Mutations at an antibody interface with a MarR family regulator

The target was a MarR family winged helix-turn-helix transcriptional regulator from Pseudomonadota: MDWQRQLNVLLKPLGLTQPQFAILAVCGWLTRDCEQITQHSIANFTGMDRMHISQIVSRLERDGLIEKRIDPQDQRANLLSLSKEGLAQLRIAMPVVEAFDTAFFVKTASRD

The starting binder was an antibody Fv: VH: QVQLQESGPGLVKPSQTLSLTCSFSGFSSDSLDSGLGWIRQPSGKGLEWLAYIYDDGDAYYNPSLKSRLTISKDTSKNQVSLKITSVTAADTAVYFCARAKSGKTPYWGQGTLVTVSS VL: DIQMTQSTSSLSASVGDRVTITCRASQRINGILAWYQQKPGKAVKLLIYYASRLQSGVPSRFSGSGSGTDYTLTISSLQQEDFATYFCQQFYNLTFTFGQGTKLEIK

Binder residues are marked HC (heavy chain) or LC (light chain) and numbered sequentially along each chain; unmarked residues belong to the target. All structures and binding changes were computational predictions, not experimental observations.

The site was largely helical. Initially, HC Asp56 and HC Asp58 formed salt bridges with Arg91, while the light chain covered the nonpolar Ile92, Pro95 and Val96 and hydrogen-bonded to Glu98.

1. The first candidate had isoleucine in place of HC Leu32, which touched Gly28 from CDR-H1, and alanine in place of HC Asp58, an Arg91 partner in CDR-H2. Within the binder, these changes increased predicted affinity, and both were kept. HC Ile32 retained a backbone hydrogen bond to Arg91 and added packing against Arg32, Leu90 and Met94, which may have outweighed the lost salt bridge.

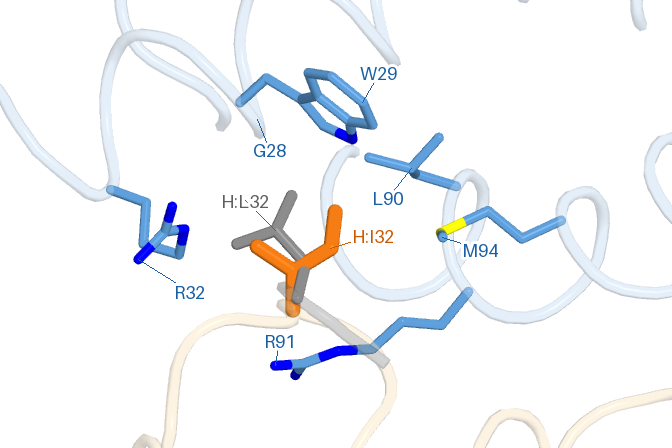
Isoleucine in place of HC Leu32 near Gly28, Arg91 and Met94, with the old side chain gray, the new orange and target residues blue. Dashes in these pictures mark polar contacts in a single prediction; the text follows the consensus of the predictions, so the two can differ.

2. Glutamate was tried in place of HC Ile32, with tryptophan in place of LC Tyr92, which now lay against Leu14 and Val96. This variant was predicted to lose much affinity relative to the best design so far. No reliable pose emerged, though burying a carboxylate near Leu90 and Met94 could be costly.

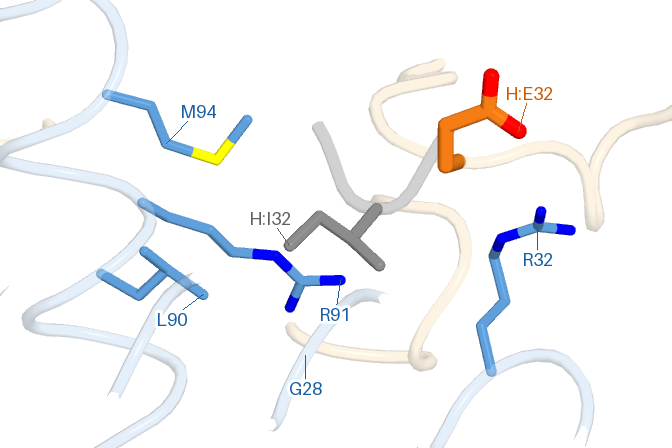
Glutamate in place of HC Ile32, overlaid on the earlier pose near Leu90 and Met94.

3. Leucine stood in place of HC Asp33, which touched Met94 near Glu98, and asparagine in place of HC Ser102, which grazed Pro95 and Glu98 from CDR-H3. Tighter binding was computed, and this became the best design so far. HC Leu33 still met Met94, while HC Asn102 packed against Met94 and Pro95 and hydrogen-bonded to Glu98. HC Ile32 exchanged Leu90 and Met94 for Leu87. Relief of charge repulsion and the new hydrogen bond may both have helped.

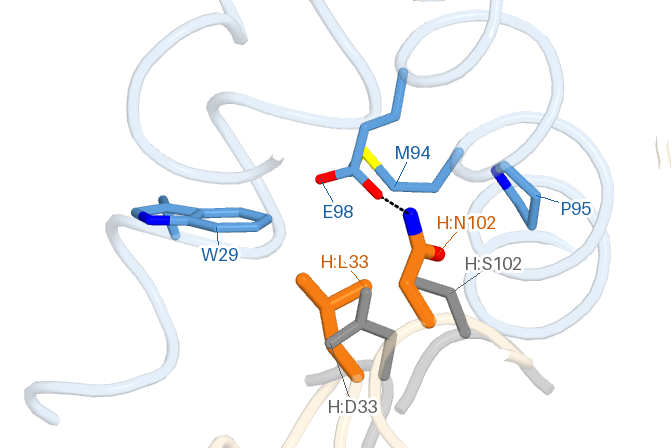
Asparagine in place of HC Ser102 and leucine in place of HC Asp33, with Met94, Pro95 and Glu98.

4. This candidate had glutamine in place of HC Asp30, salt-bridged to Arg32, and arginine in place of HC Ala58, which scarcely reached Arg91. With these mutations, predicted binding suffered greatly. The pose was uncertain, but removing an acid and adding a base near target arginines plausibly spoiled the charge match.

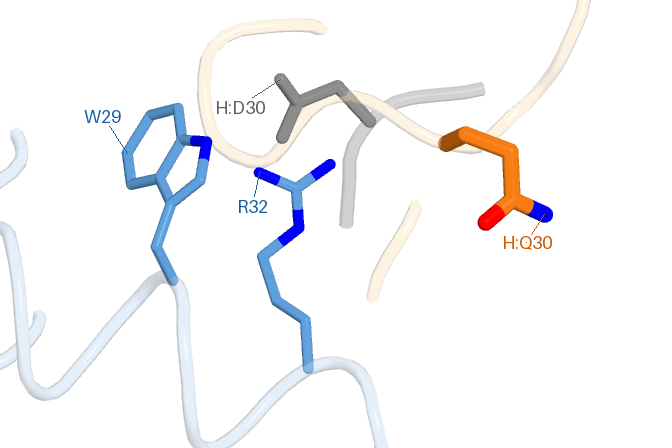
Glutamine in place of HC Asp30, overlaid on the earlier pose beside Trp29 and Arg32.

5. Tyrosine went in place of LC Arg53, which brushed Asp101, and threonine in place of LC Tyr92, the contact for Leu14 and Val96. The changes left predicted affinity about the same and were not kept. LC Tyr53 packed against Thr102 and Ala103 and hydrogen-bonded to the latter's backbone, whereas the short LC Thr92 lost contact. Gain and loss may have cancelled.

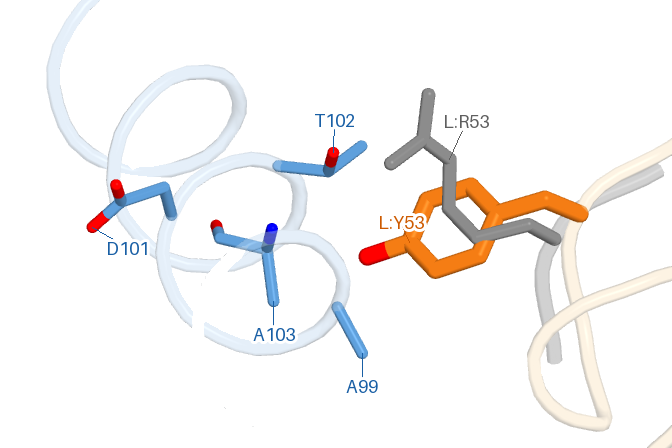
Tyrosine in place of LC Arg53, with Asp101, Thr102 and Ala103.

6. Tryptophan in place of HC Asp56, salt-bridged to Arg91, accompanied glutamate in place of the nearby HC Ala58. The variant was expected to lose considerable affinity. It could not be placed reliably; perhaps the new acid could not compensate for a bulky ring replacing Arg91's charge partner.

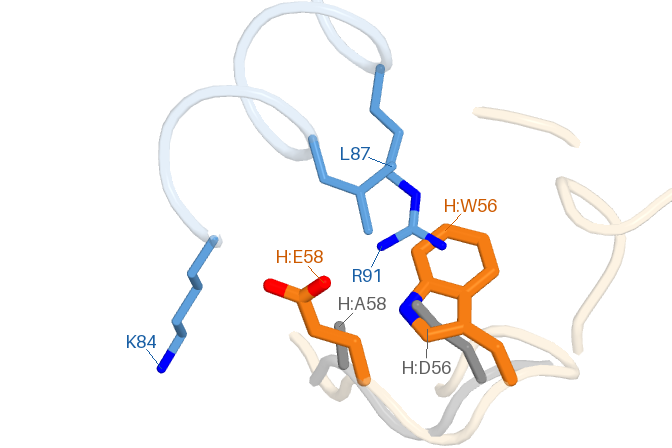
Tryptophan in place of HC Asp56 and glutamate in place of HC Ala58, overlaid on the earlier pose near Lys84, Leu87 and Arg91.

7. Tyrosine was put in place of HC Gly35, which had no stable contact, and valine in place of LC Ile32, which rested on Pro95 and Val96. Essentially unaltered binding was computed, and neither was retained. The tyrosine stayed disengaged, and valine seemed large enough to cover the same patch. A salt bridge from HC Lys104 to Glu98 disappeared as light-chain contacts with Leu10 and Thr102 appeared.

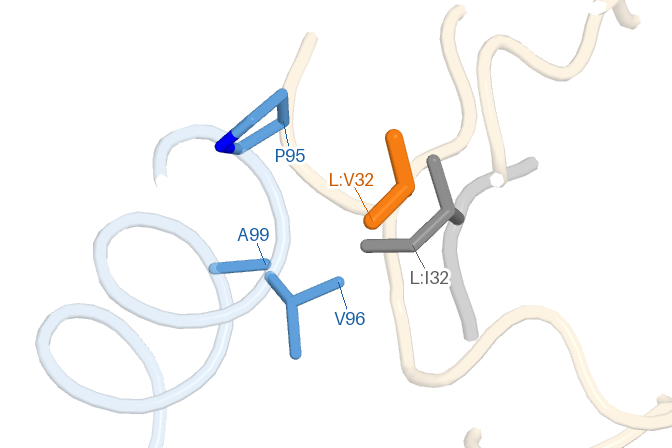
Valine in place of LC Ile32, with Pro95, Val96 and Ala99.

8. Isoleucine stood in place of HC Tyr60, which grazed Ala88, and histidine in place of HC Asn102, which engaged Met94, Pro95 and Glu98. For this pair, modelled binding suffered. The pose shifted, HC Ile60 made no lasting contact, and HC His102 only brushed Glu98, suggesting that the ring fitted less well than the amide.

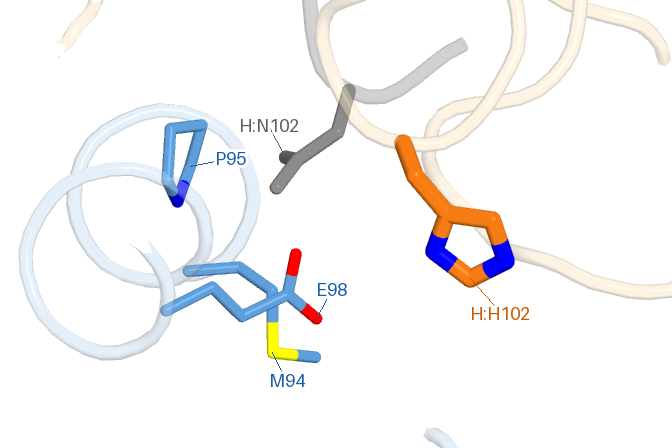
Histidine in place of HC Asn102, with Met94, Pro95 and Glu98.

9. This candidate carried phenylalanine in place of HC Ile32, which touched Gly28, Arg32 and Leu87, and tryptophan in place of HC Tyr54, which lay against Arg91. The changes decreased predicted affinity. HC Trp54 still met Arg91; HC Phe32 reached Trp29 and Leu90 but lost the backbone hydrogen bond to Arg91. The larger rings may have disturbed the seating of the loops.

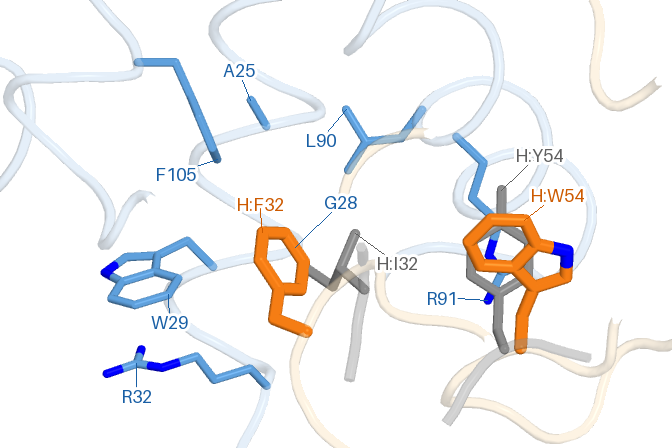
Phenylalanine in place of HC Ile32 and tryptophan in place of HC Tyr54, with Gly28, Trp29 and Arg91.

10. Leucine went in place of HC Asp56, Arg91's partner, and methionine in place of LC Tyr50, which covered Pro95, Glu98 and Ala99. The variant was predicted to lose much of its affinity. No dependable pose was found; removal of the charge, the ring or both could have been responsible.

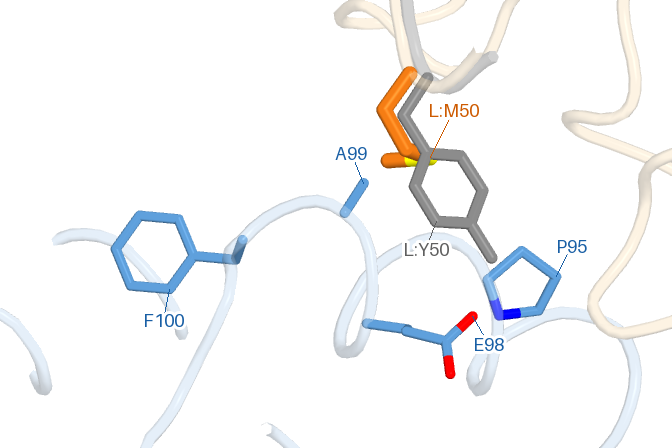
Methionine in place of LC Tyr50, overlaid on the earlier pose near Pro95, Glu98 and Ala99.

11. Threonine in place of HC Ile32, packed beside Gly28, came with valine in place of HC Asn102, hydrogen-bonded to Glu98. Far weaker binding was computed. HC Thr32 hydrogen-bonded to the Gly28 backbone but gave up isoleucine's packing, HC Val102 touched only Pro95, and LC Tyr92 lost its packing. The new polar contact apparently could not repay these losses.

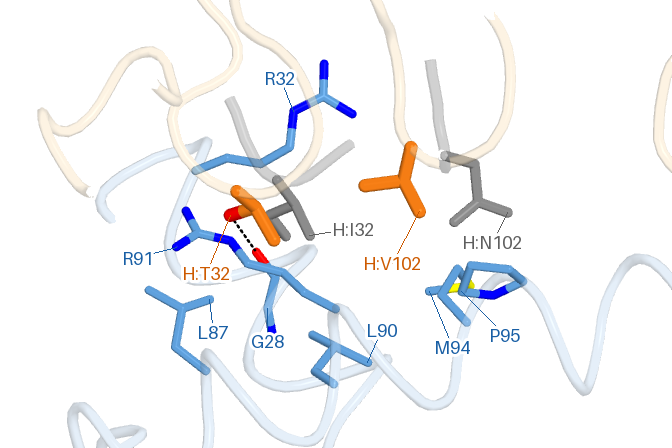
Threonine in place of HC Ile32 and valine in place of HC Asn102, with Gly28, Arg91 and Pro95.

12. Glutamate was again put in place of HC Ile32, by Gly28 and Leu87, now with aspartate in place of HC Tyr54, which flanked Arg91. Here predicted binding suffered severely. The binder adopted a different pose, with HC Glu32 disengaged and HC Asp54 salt-bridged to Lys12. Acids presumably could not supply the packing that supported the original arrangement.

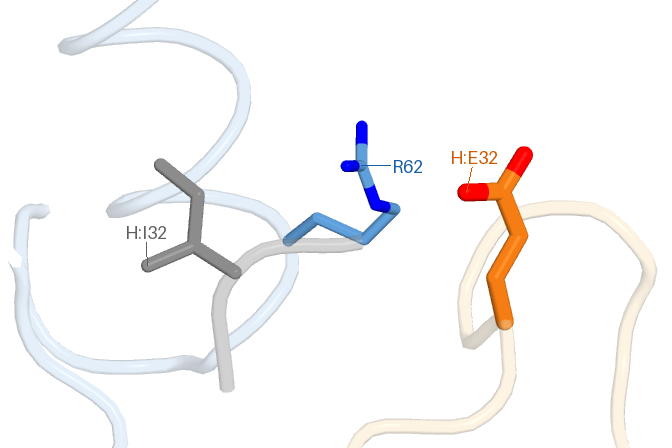
Glutamate in place of HC Ile32, with the old binder overlaid on the new pose and Arg62 drawn.

13. Isoleucine in place of HC Tyr60, marginal to Ala88, was paired with phenylalanine in place of LC Tyr50, hydrogen-bonded to Glu98. The changes scarcely altered predicted affinity and were not adopted. LC Phe50 kept its packing without that bond, suggesting the ring mattered more than the hydroxyl. Tolerance of HC Ile60 here also pointed to histidine as the likelier liability in candidate 8.

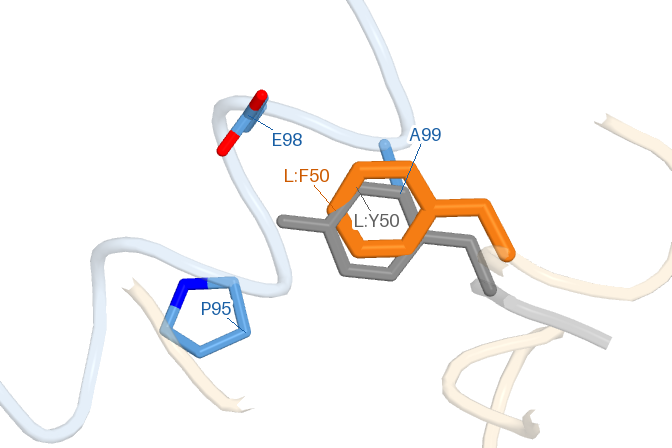
Phenylalanine in place of LC Tyr50, with Pro95, Glu98 and Ala99.

14. Isoleucine stood in place of LC Arg28, which lacked a stable contact, and methionine in place of LC Phe91, which skimmed Pro95. The variant was expected to roughly match the affinity of the best design so far, and did not replace it. Neither new residue engaged the target, consistent with peripheral roles.

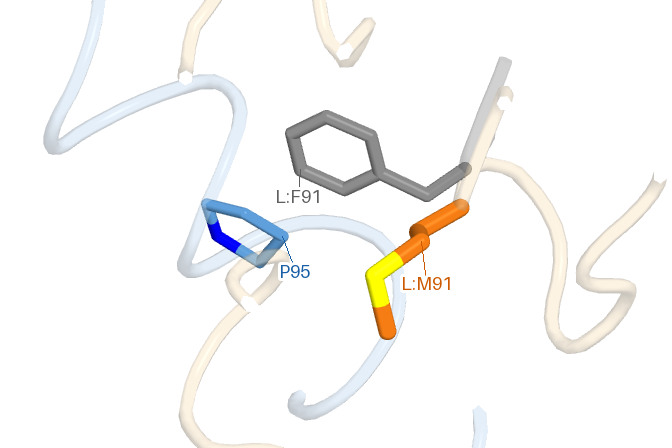
Methionine in place of LC Phe91, with Pro95.

15. Aspartate returned in place of HC Leu33, on Met94, and also went in place of LC Gln55, which grazed Asp112. Weaker binding was computed. HC Asp33 still touched Met94 and LC Asp55 had no stable contact, but HC Lys104 lost its bridge to Glu98. Either acid may have been repelled by target carboxylates.

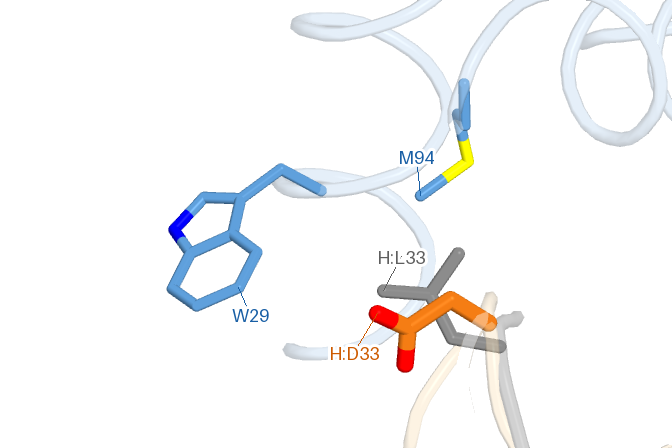
Aspartate in place of HC Leu33, with Trp29 and Met94.

16. Tyrosine in place of HC Ile32, which met Gly28, Arg32 and Leu87, accompanied isoleucine in place of LC Tyr50, which covered Pro95, Glu98 and Ala99. With this pair, modelled binding suffered heavily. HC Tyr32 packed broadly, though no longer against Arg32, while LC Ile50 reached only Ala99. Losing the light-chain ring was a plausible cause, but was not tested alone.

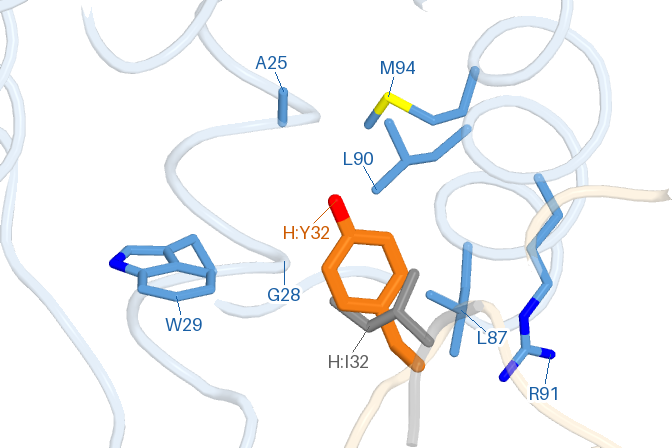
Tyrosine in place of HC Ile32, with Gly28, Leu87, Leu90 and Met94.

17. Threonine went in place of LC Ile32, on Pro95 and Val96, and asparagine in place of LC Tyr92, on Leu14 and Val96. The changes left predicted affinity much as it was and were not kept. LC Thr32, branched like isoleucine, preserved its packing, while LC Asn92 only grazed Val96. New light-chain contacts with Leu10 and Thr102 may have compensated.

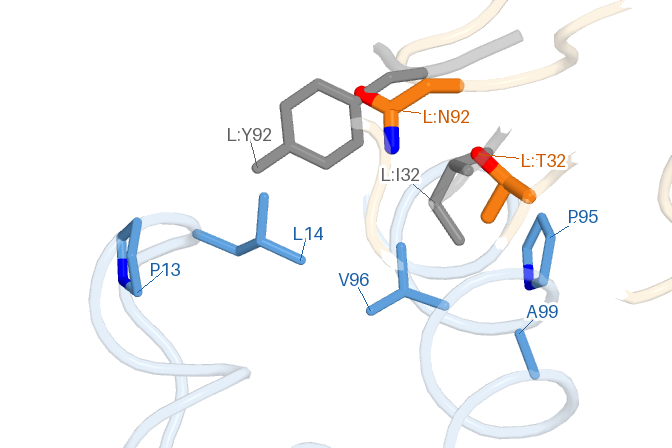
Threonine in place of LC Ile32 and asparagine in place of LC Tyr92, with Leu14, Pro95 and Val96.

The best design overall was candidate 3, carrying HC Ile32, HC Leu33, HC Ala58 and HC Asn102: VH: QVQLQESGPGLVKPSQTLSLTCSFSGFSSDSILSGLGWIRQPSGKGLEWLAYIYDDGAAYYNPSLKSRLTISKDTSKNQVSLKITSVTAADTAVYFCARAKNGKTPYWGQGTLVTVSS VL: DIQMTQSTSSLSASVGDRVTITCRASQRINGILAWYQQKPGKAVKLLIYYASRLQSGVPSRFSGSGSGTDYTLTISSLQQEDFATYFCQQFYNLTFTFGQGTKLEIK

It was predicted to bind far better than the starting design, with moderate confidence in the modelled interface.

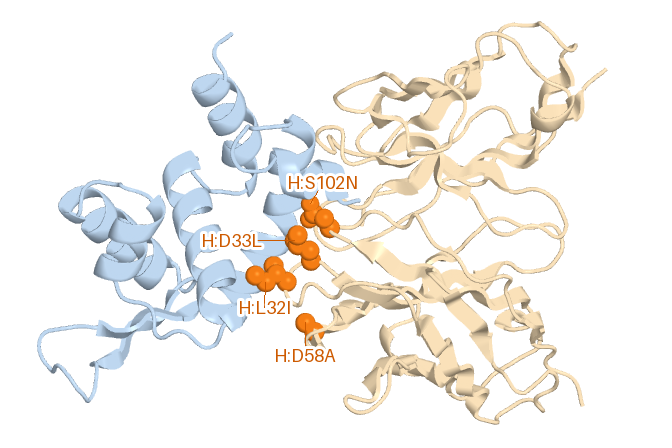
The final complex, with the target pale blue, the binder pale orange and mutated side chains as orange spheres.

Because mutations came in pairs, individual preferences remained inferences. Around Gly28, Arg32 and Arg91, the predictions favored a branched aliphatic residue, HC Ile32, together with the acids HC Asp30 and HC Asp56 and the ring of HC Tyr54. Along Met94, Pro95 and Glu98, they favored nonpolar HC Leu33, the small amide of HC Asn102 and an aromatic ring at LC position 50. LC Leu94 covered Ala88 and Ile92, while LC positions 32 and 92 tolerated smaller side chains. The predictions disfavored candidates with polar or aromatic residues at HC position 32 or an acid at HC position 33, and those that removed HC Asp30, HC Asp56, HC Asn102 or the ring at LC position 50.